Mutating a nanobody against a bacterial PIN domain protein

A surface that mixes greasy and charged side chains asks two things of a binder: to cover the hydrocarbon closely, and to leave no polar group buried without a partner. This was the problem posed by a site on a bacterial PIN domain-containing protein, approached here with a 125-residue nanobody. All structures and binding effects described here were predicted by computation, and none was measured in a laboratory.

Target sequence: MSLILDAGALIAVERGDRDTAAVIEAARQQEQRVVFVPAGVVGQVWRGGGRQARLARLLHARGVVVEPLTDIGARAAGVLCGSAGTTDVVDASVVLAARRHRATVVSSDRGDLQILDPRLLLVDC

Starting nanobody: QVQLVESGGGVVQTGDSLMLSCTVSGHIFSSYFLGWFRQTPRKQREFVAAISNNVDLPIYGNSVKGRFTVSRDNAKNMVYLRMNSLKPEDTAVYFCAVKDARLSGLLEPKAYRYWGQGTQVTVSS

The two are predicted to dock like this:
């Protein structure tokens, strides 16, 4: 099972949350499974200070991929936002990544993601 | 109310395999983890493995990685623990337990709301 990490998941990694680390490690140990992080999610949490060593290690780890937001992807996220009545393009990109990769989202705010897609597979963190 | 019943325990030799089953009846959470824990006399319960009811993401304790496999059959409301390459130190009472997937504490017995009565596994030298 491939994963998509949202901002809450990255914050949990940053603070050393053991449950979140166990979930991510379980996915990374499955062959041909990838942990995806949409680049907009990185932008929501990355500040560049020295307190983000755990997050830096995650983002460079084998089997973790930071996905850029392309023009095609951004337009699709905008359409999804319009349909759902929201403006959160980053959440929309998380939902679209989950659909594209048939992946489970690790999130601390399932309600916001469920507005965009109530059928998402989610693991709370 | 939720009821959990373990089965499949017994006496085996070092190097043998054994499969435990946990039958889950009733419902309290739409999303939950079913965890396997084990306990020897004089020790606290040790996390063995867990699996979600709706996400195929098996998680293992370090002492059993590579030897044990957790799986589920939702049509039968059953979760399985296949234990390969058994050692005398695997001798314990094995419990299945359920926690709300929305709450933290995946690795912690105290986070699990419902427990089975346990099944004995004894591994002879």
């Amino acid at each position: 099972m491939s994963l998509i990490l949202d901002a809450g998941a990255l914050i949990a990694v940053e603070r050393g949350d053991r449950d979140t680390a166990a979930v991510i490690e379980a996915a990374r140990q499955q062959e041909q499974r990838v942990v995806f992080v949409p680049a907009g999610v990185v932008g929501q949490v990355w500040r560049g200070g020295g307190r983000q060593a755990r997050l830096a290690r995650l983002l460079h780890a084998r089997g973790v991929v930071v996905e850029p937001l392309t023009d095609i992807g951004a337009r699709a996220a905008g359409v999804l936002c319009g349909s759902a009545g929201t403006t959160d393009v980053v959440d929309a990109s998380v939902v679209l990544a989950a659909r594209r990769h048939r992946a489970t989202v690790v999130s601390s705010d399932r309600g916001d993601l469920q507005i965009l897609d109530p059928r998402l597979l989610l693991v709370d963190c | 109310q939720v009821q959990l019943v373990e089965s499949g325990g017994g006496v085996v030799q070092t190097g043998d395999s054994l499969m435990l089953s946990c039958t889950v009846s009733g419902h309290i959470f739409s999303s939950y983890f079913l965890g396997w824990f084990r306990q020897t006399p004089r020790k606290q319960r040790e996390f063995v493995a867990a699996i979600s009811n709706n996400v195929d993401l098996p998680i293992y304790g370090n002492s059993v990685k590579g030897r044990f496999t957790v799986s589920r059959d939702n049509a039968k409301n059953m979760v399985y623990l296949r234990m390969n390459s058994l050692k005398p130190e695997d001798t314990a009472v094995y419990f299945c337990a359920v926690k709300d997937a929305r709450l933290s504490g995946l690795l912690e017995p105290k986070a699990y709301r419902y427990w089975g009565q346990g099944t004995q596994v004894t591994v002879s030298s």

Residues are numbered sequentially along each chain, without an antibody numbering scheme. In the starting model, the nanobody's CDR2 loop laid Leu57 and Ile59 against a target helix carrying Val23, Ala26 and Ala27, while Val55 rested on the target's strand residue Thr104. In CDR3, Gly105 and Leu106 made backbone hydrogen bonds to the target's Asp19, and Leu107 and Glu108 met its Arg18. Each mutant was built on and compared with the template, meaning the best design so far.

L57V in the binder was expected to lower affinity for the target sharply. Leu57 in CDR2 had covered the target's Val23, Ala26 and Ala27, and with valine there the nanobody could no longer be placed reliably. Such small nonpolar residues offer a shallow surface, and a side chain one carbon shorter may have failed to reach it. The template was kept.

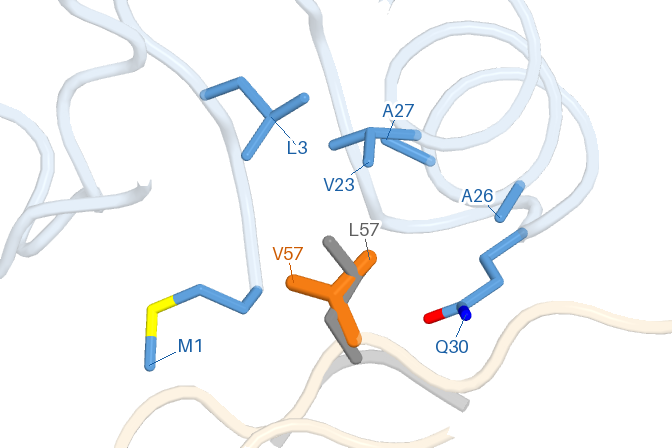
L57V beside the target's Val23, Ala26 and Ala27, with the old side chain in gray, the new one in orange and target residues in blue. Dashes in these pictures mark polar contacts in a single prediction; only those that persist from model to model count as bonds in the text.

The binder with E108K was predicted to be a weaker hit than the template, which stayed in place. Glu108 in CDR3 had formed a salt bridge with the target's Arg18, whereas lysine found no lasting partner. Reversing the charge removed an attraction and probably added some repulsion from the arginine.

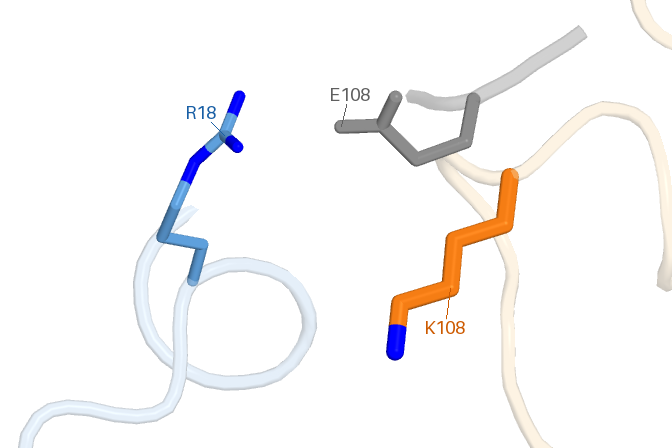
E108K and the target's Arg18.

Against the target, D56F, I59L and L107V together made for a much worse predicted binder and were dropped. In CDR2, Asp56 had grazed the target's Met1 and Gln30, and Ile59 had sat on its Val23 and Ala26. In CDR3, Leu107 had lain against the target's Arg18. The mutant had no dependable binding geometry, and the damage could not be assigned among the new aromatic ring, the shifted branch and the shortened side chain.

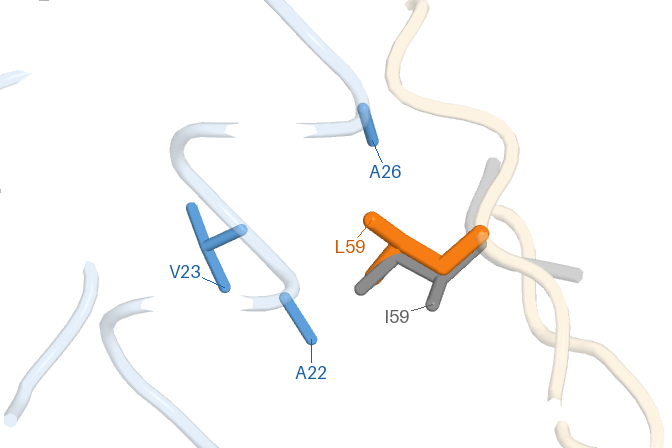
I59L with the target's Ala22, Val23 and Ala26.

When G105H was introduced into the template, modelled binding declined steeply. Gly105 in CDR3 had hydrogen-bonded through its backbone to the target's Asp19, but the histidine mutant settled into no convincing complex and was discarded. Glycine lets a backbone approach closely and bend in unusual ways, and a ring may have obstructed either.

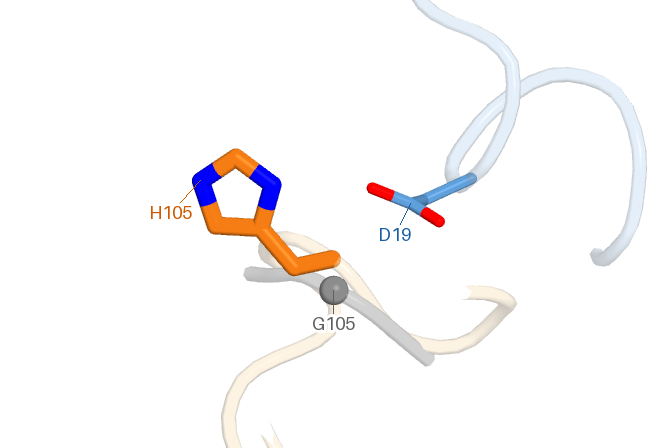
G105H and the target's Asp19.

N54S in the binder was expected to leave affinity about intact. Asparagine and serine at this CDR2 position both only brushed the target's Leu121, so exchanging one small polar group for another probably mattered little. The binder's Lys65 gained a contact with the target's Gln29 without evident benefit, and the template was unchanged.

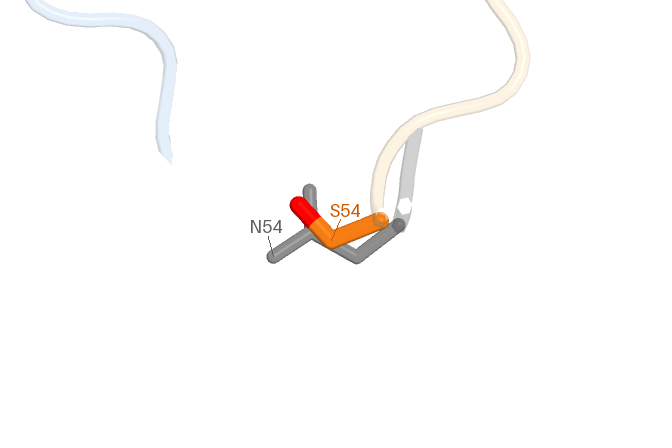
N54S, with no target residue near enough to be drawn.

The binder with A101L was computed to be a stronger hit and became the template. Ala101 in CDR3 had just reached the target's Asp124, and leucine added only light touches to its Arg110 and Leu122. The firmer gains lay elsewhere: the binder's Phe33 now met the target's Val123, and its Leu103 met both Val23 and Val123. The larger side chain may have helped seat these neighbors on the nonpolar surface spanning helix and strand.

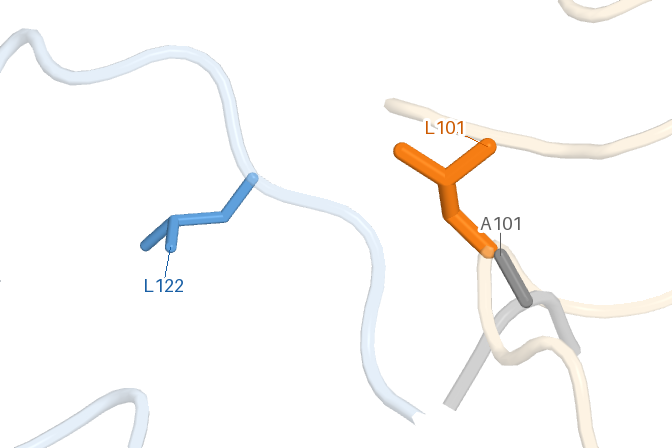
A101L and the target's Leu122.

Against the target, G105E made for a far worse predicted binder and was set aside. Glycine's backbone hydrogen bond to the target's Asp19 gave way to a complex with no trustworthy arrangement. Glutamate could have been repelled by the aspartate, but histidine had also fared badly, so crowding or lost backbone freedom was the likelier shared cause.

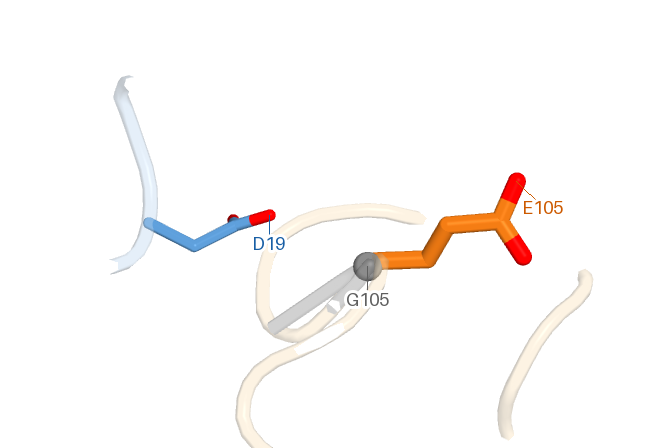
G105E and the target's Asp19.

When L101V was introduced into the template, predicted binding declined heavily, so leucine stayed. Valine still grazed the target's Arg110 and Asp124 but no longer reached Leu122. The binder's Phe33 also lost the target's Val123, and Leu57 and Ile59 both lost Val23. Size alone seemed a poor explanation, since the smaller alanine had been tolerated. Valine branches right beside the backbone, which may have distorted CDR3 and shifted the whole nanobody.

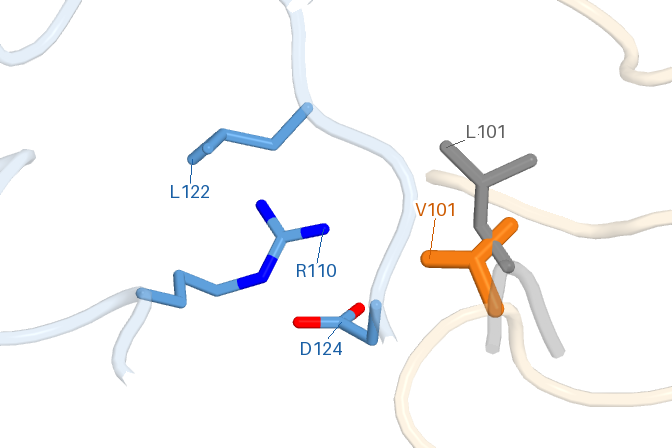
L101V with the target's Arg110, Leu122 and Asp124.

R102G in the binder was expected to leave affinity roughly where it was, and was not carried forward. Arg102 in CDR3 had leaned on the target's Asp124, which glycine scarcely reached. In the starting model this arginine had also lain near the like charge of the target's Arg110, so its costs and benefits may have cancelled.

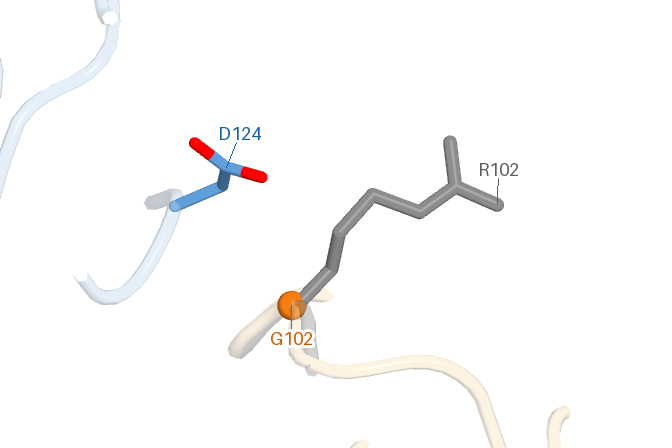
R102G and the target's Asp124.

The binder with K110R was predicted to be a comparable hit, and the template kept its lysine. Neither side chain at this CDR3 position held a contact with the target. Preserving a positive charge away from the interface presumably changed little.

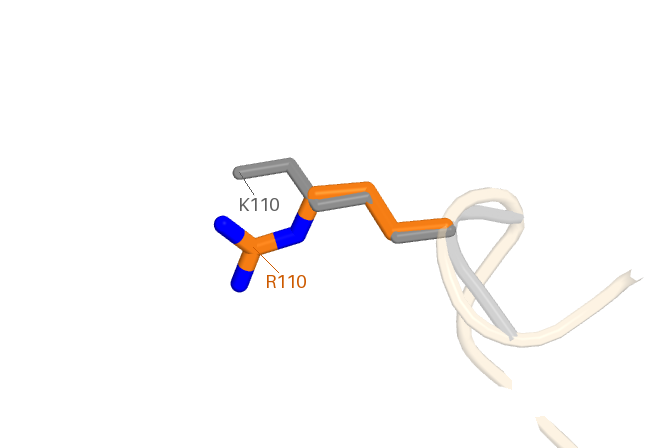
K110R, with no target residue within drawing distance.

Against the target, A111G made for a better predicted binder, which became the template. Neither alanine nor glycine at this CDR3 position touched the target consistently, so the contacts did not explain the gain. Extra freedom in the loop's backbone was one possibility.

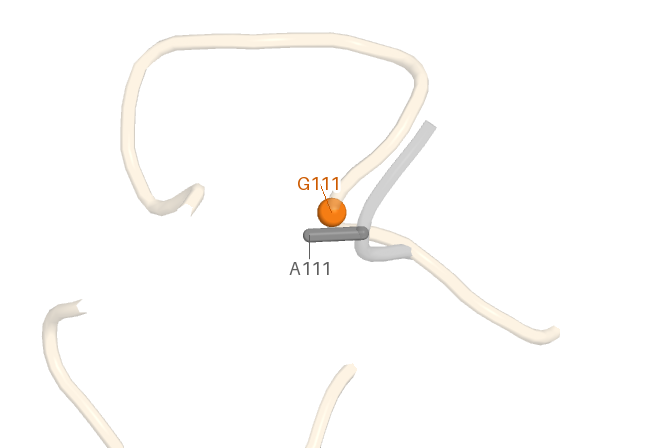
A111G, with no target residue close enough to show.

When S31D was introduced into the template, computed binding held steady, and serine was retained. This CDR1 position had no persistent contact with the target before or after, so the added negative charge apparently had nothing there to attract or repel.

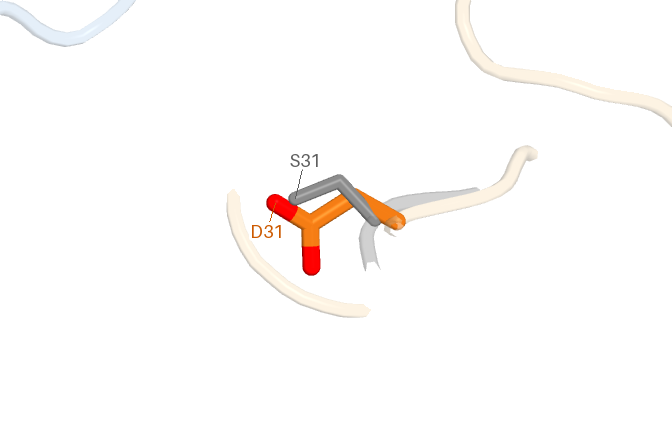
S31D, with no target residue near enough to appear.

V55I, L57I and S104K in the binder were together expected to raise affinity, and all three entered the template. In CDR2, Ile55 kept valine's contact with the target's Thr104 and extended to Val123. Leu57 had by then been resting on the target's Val23, whereas Ile57 covered Leu3, Ala26 and Ala27. In CDR3, Lys104 only skimmed the target's Asp19, as serine had. The binder's Asp56 gained a salt bridge with the target's Arg33, while Phe33 let go of Val123.

A closer fit of CDR2 was a plausible cause, though no single mutation could be credited. Isoleucine shares valine's branching and leucine's size, so its acceptance at position 57 suggested that valine had lacked reach.

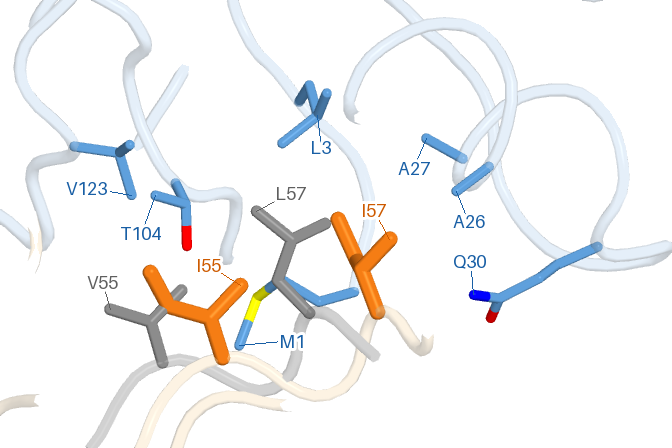
L57I and V55I with the target's Leu3, Ala26, Ala27, Thr104 and Val123.

The binder with L107K was modelled as a much weaker hit than the template and was rejected. Leu107 in CDR3 had packed against the target's Arg18 and Ala22 and made a backbone hydrogen bond to Asp19. Lysine kept only glancing contact with Asp19 and Ala22. The binder's Leu106 lost its own hydrogen bond to Asp19, and Ile59 left the target's Val23. Leucine probably suited the hydrocarbon stem of the arginine, whereas lysine was narrower and brought a like charge.

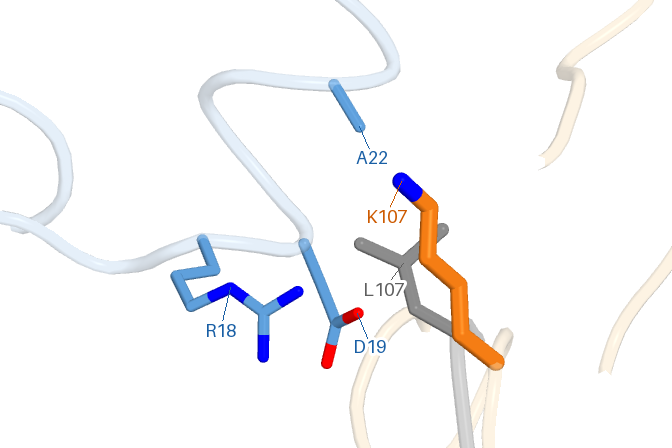
L107K with the target's Arg18, Asp19 and Ala22.

Against the target, S52M made for a worse predicted binder and was not kept. Ser52 in CDR2 had made no regular contact, and methionine just reached the target's Val123. The binder's Ile55 and Leu101 both lost their packing on that valine, Ile55 picked up the target's Met1, and the Asp56 salt bridge to Arg33 disappeared. The longer side chain seemed to have displaced better contacts than it supplied.

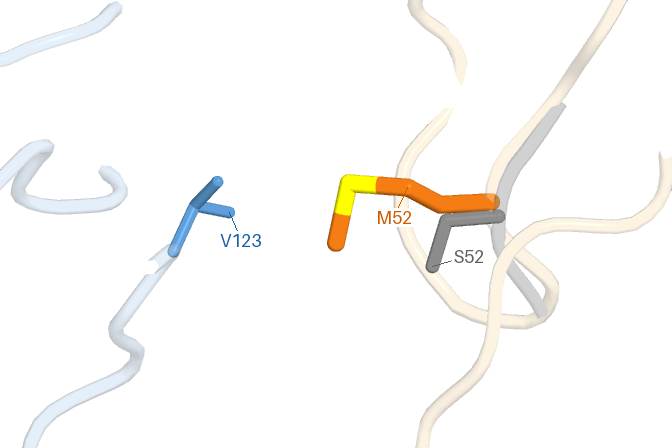
S52M and the target's Val123.

The best design overall carried V55I, L57I, A101L, S104K and A111G. It was predicted to bind far better than the starting nanobody, with a confidently modelled interface.

Final nanobody: QVQLVESGGGVVQTGDSLMLSCTVSGHIFSSYFLGWFRQTPRKQREFVAAISNNIDIPIYGNSVKGRFTVSRDNAKNMVYLRMNSLKPEDTAVYFCAVKDLRLKGLLEPKGYRYWGQGTQVTVSS

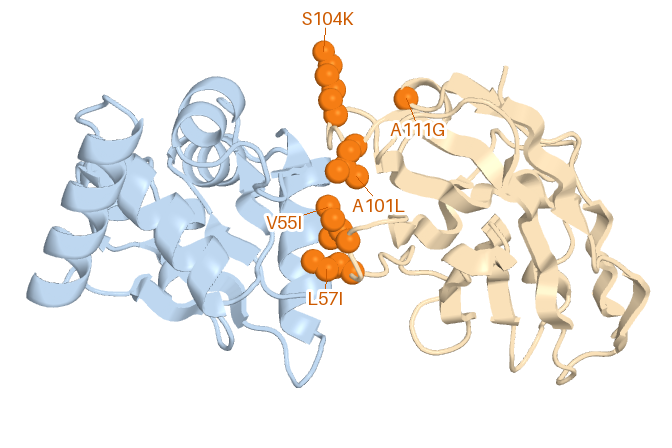
The whole final complex, with the target in pale blue, the binder in pale orange and side chains that differ from the start as orange spheres.

The predictions favored broad aliphatic cover across the target's helix and adjoining strands. In CDR2, this meant Ile55 on Thr104 and Val123, Ile57 on Leu3, Ala26 and Ala27, and Ile59 on Val23. In CDR3, Leu101 covered Val123, while Leu103, never itself mutated, spanned Thr20, Val23 and Val123 through Cys125 and made a backbone-to-backbone hydrogen bond with Asp124.

Around the target's Asp19, the models favored glycine at binder position 105, backbone hydrogen bonds from positions 105 to 107, and Leu107 against Arg18 and Ala22. Acidic binder residues suited the target's arginines: Asp56 paired with Arg33, and Glu108 was preferred to lysine, although its starting salt bridge to Arg18 was not among the final contacts. Glycine was favored at binder position 111 for unclear reasons, and positions 31, 54, 102 and 110 tolerated the mutations tried. The predictions argued against valine at 57 or 101, histidine or glutamate at 105, lysine at 107 or 108, and the bulk of methionine at 52.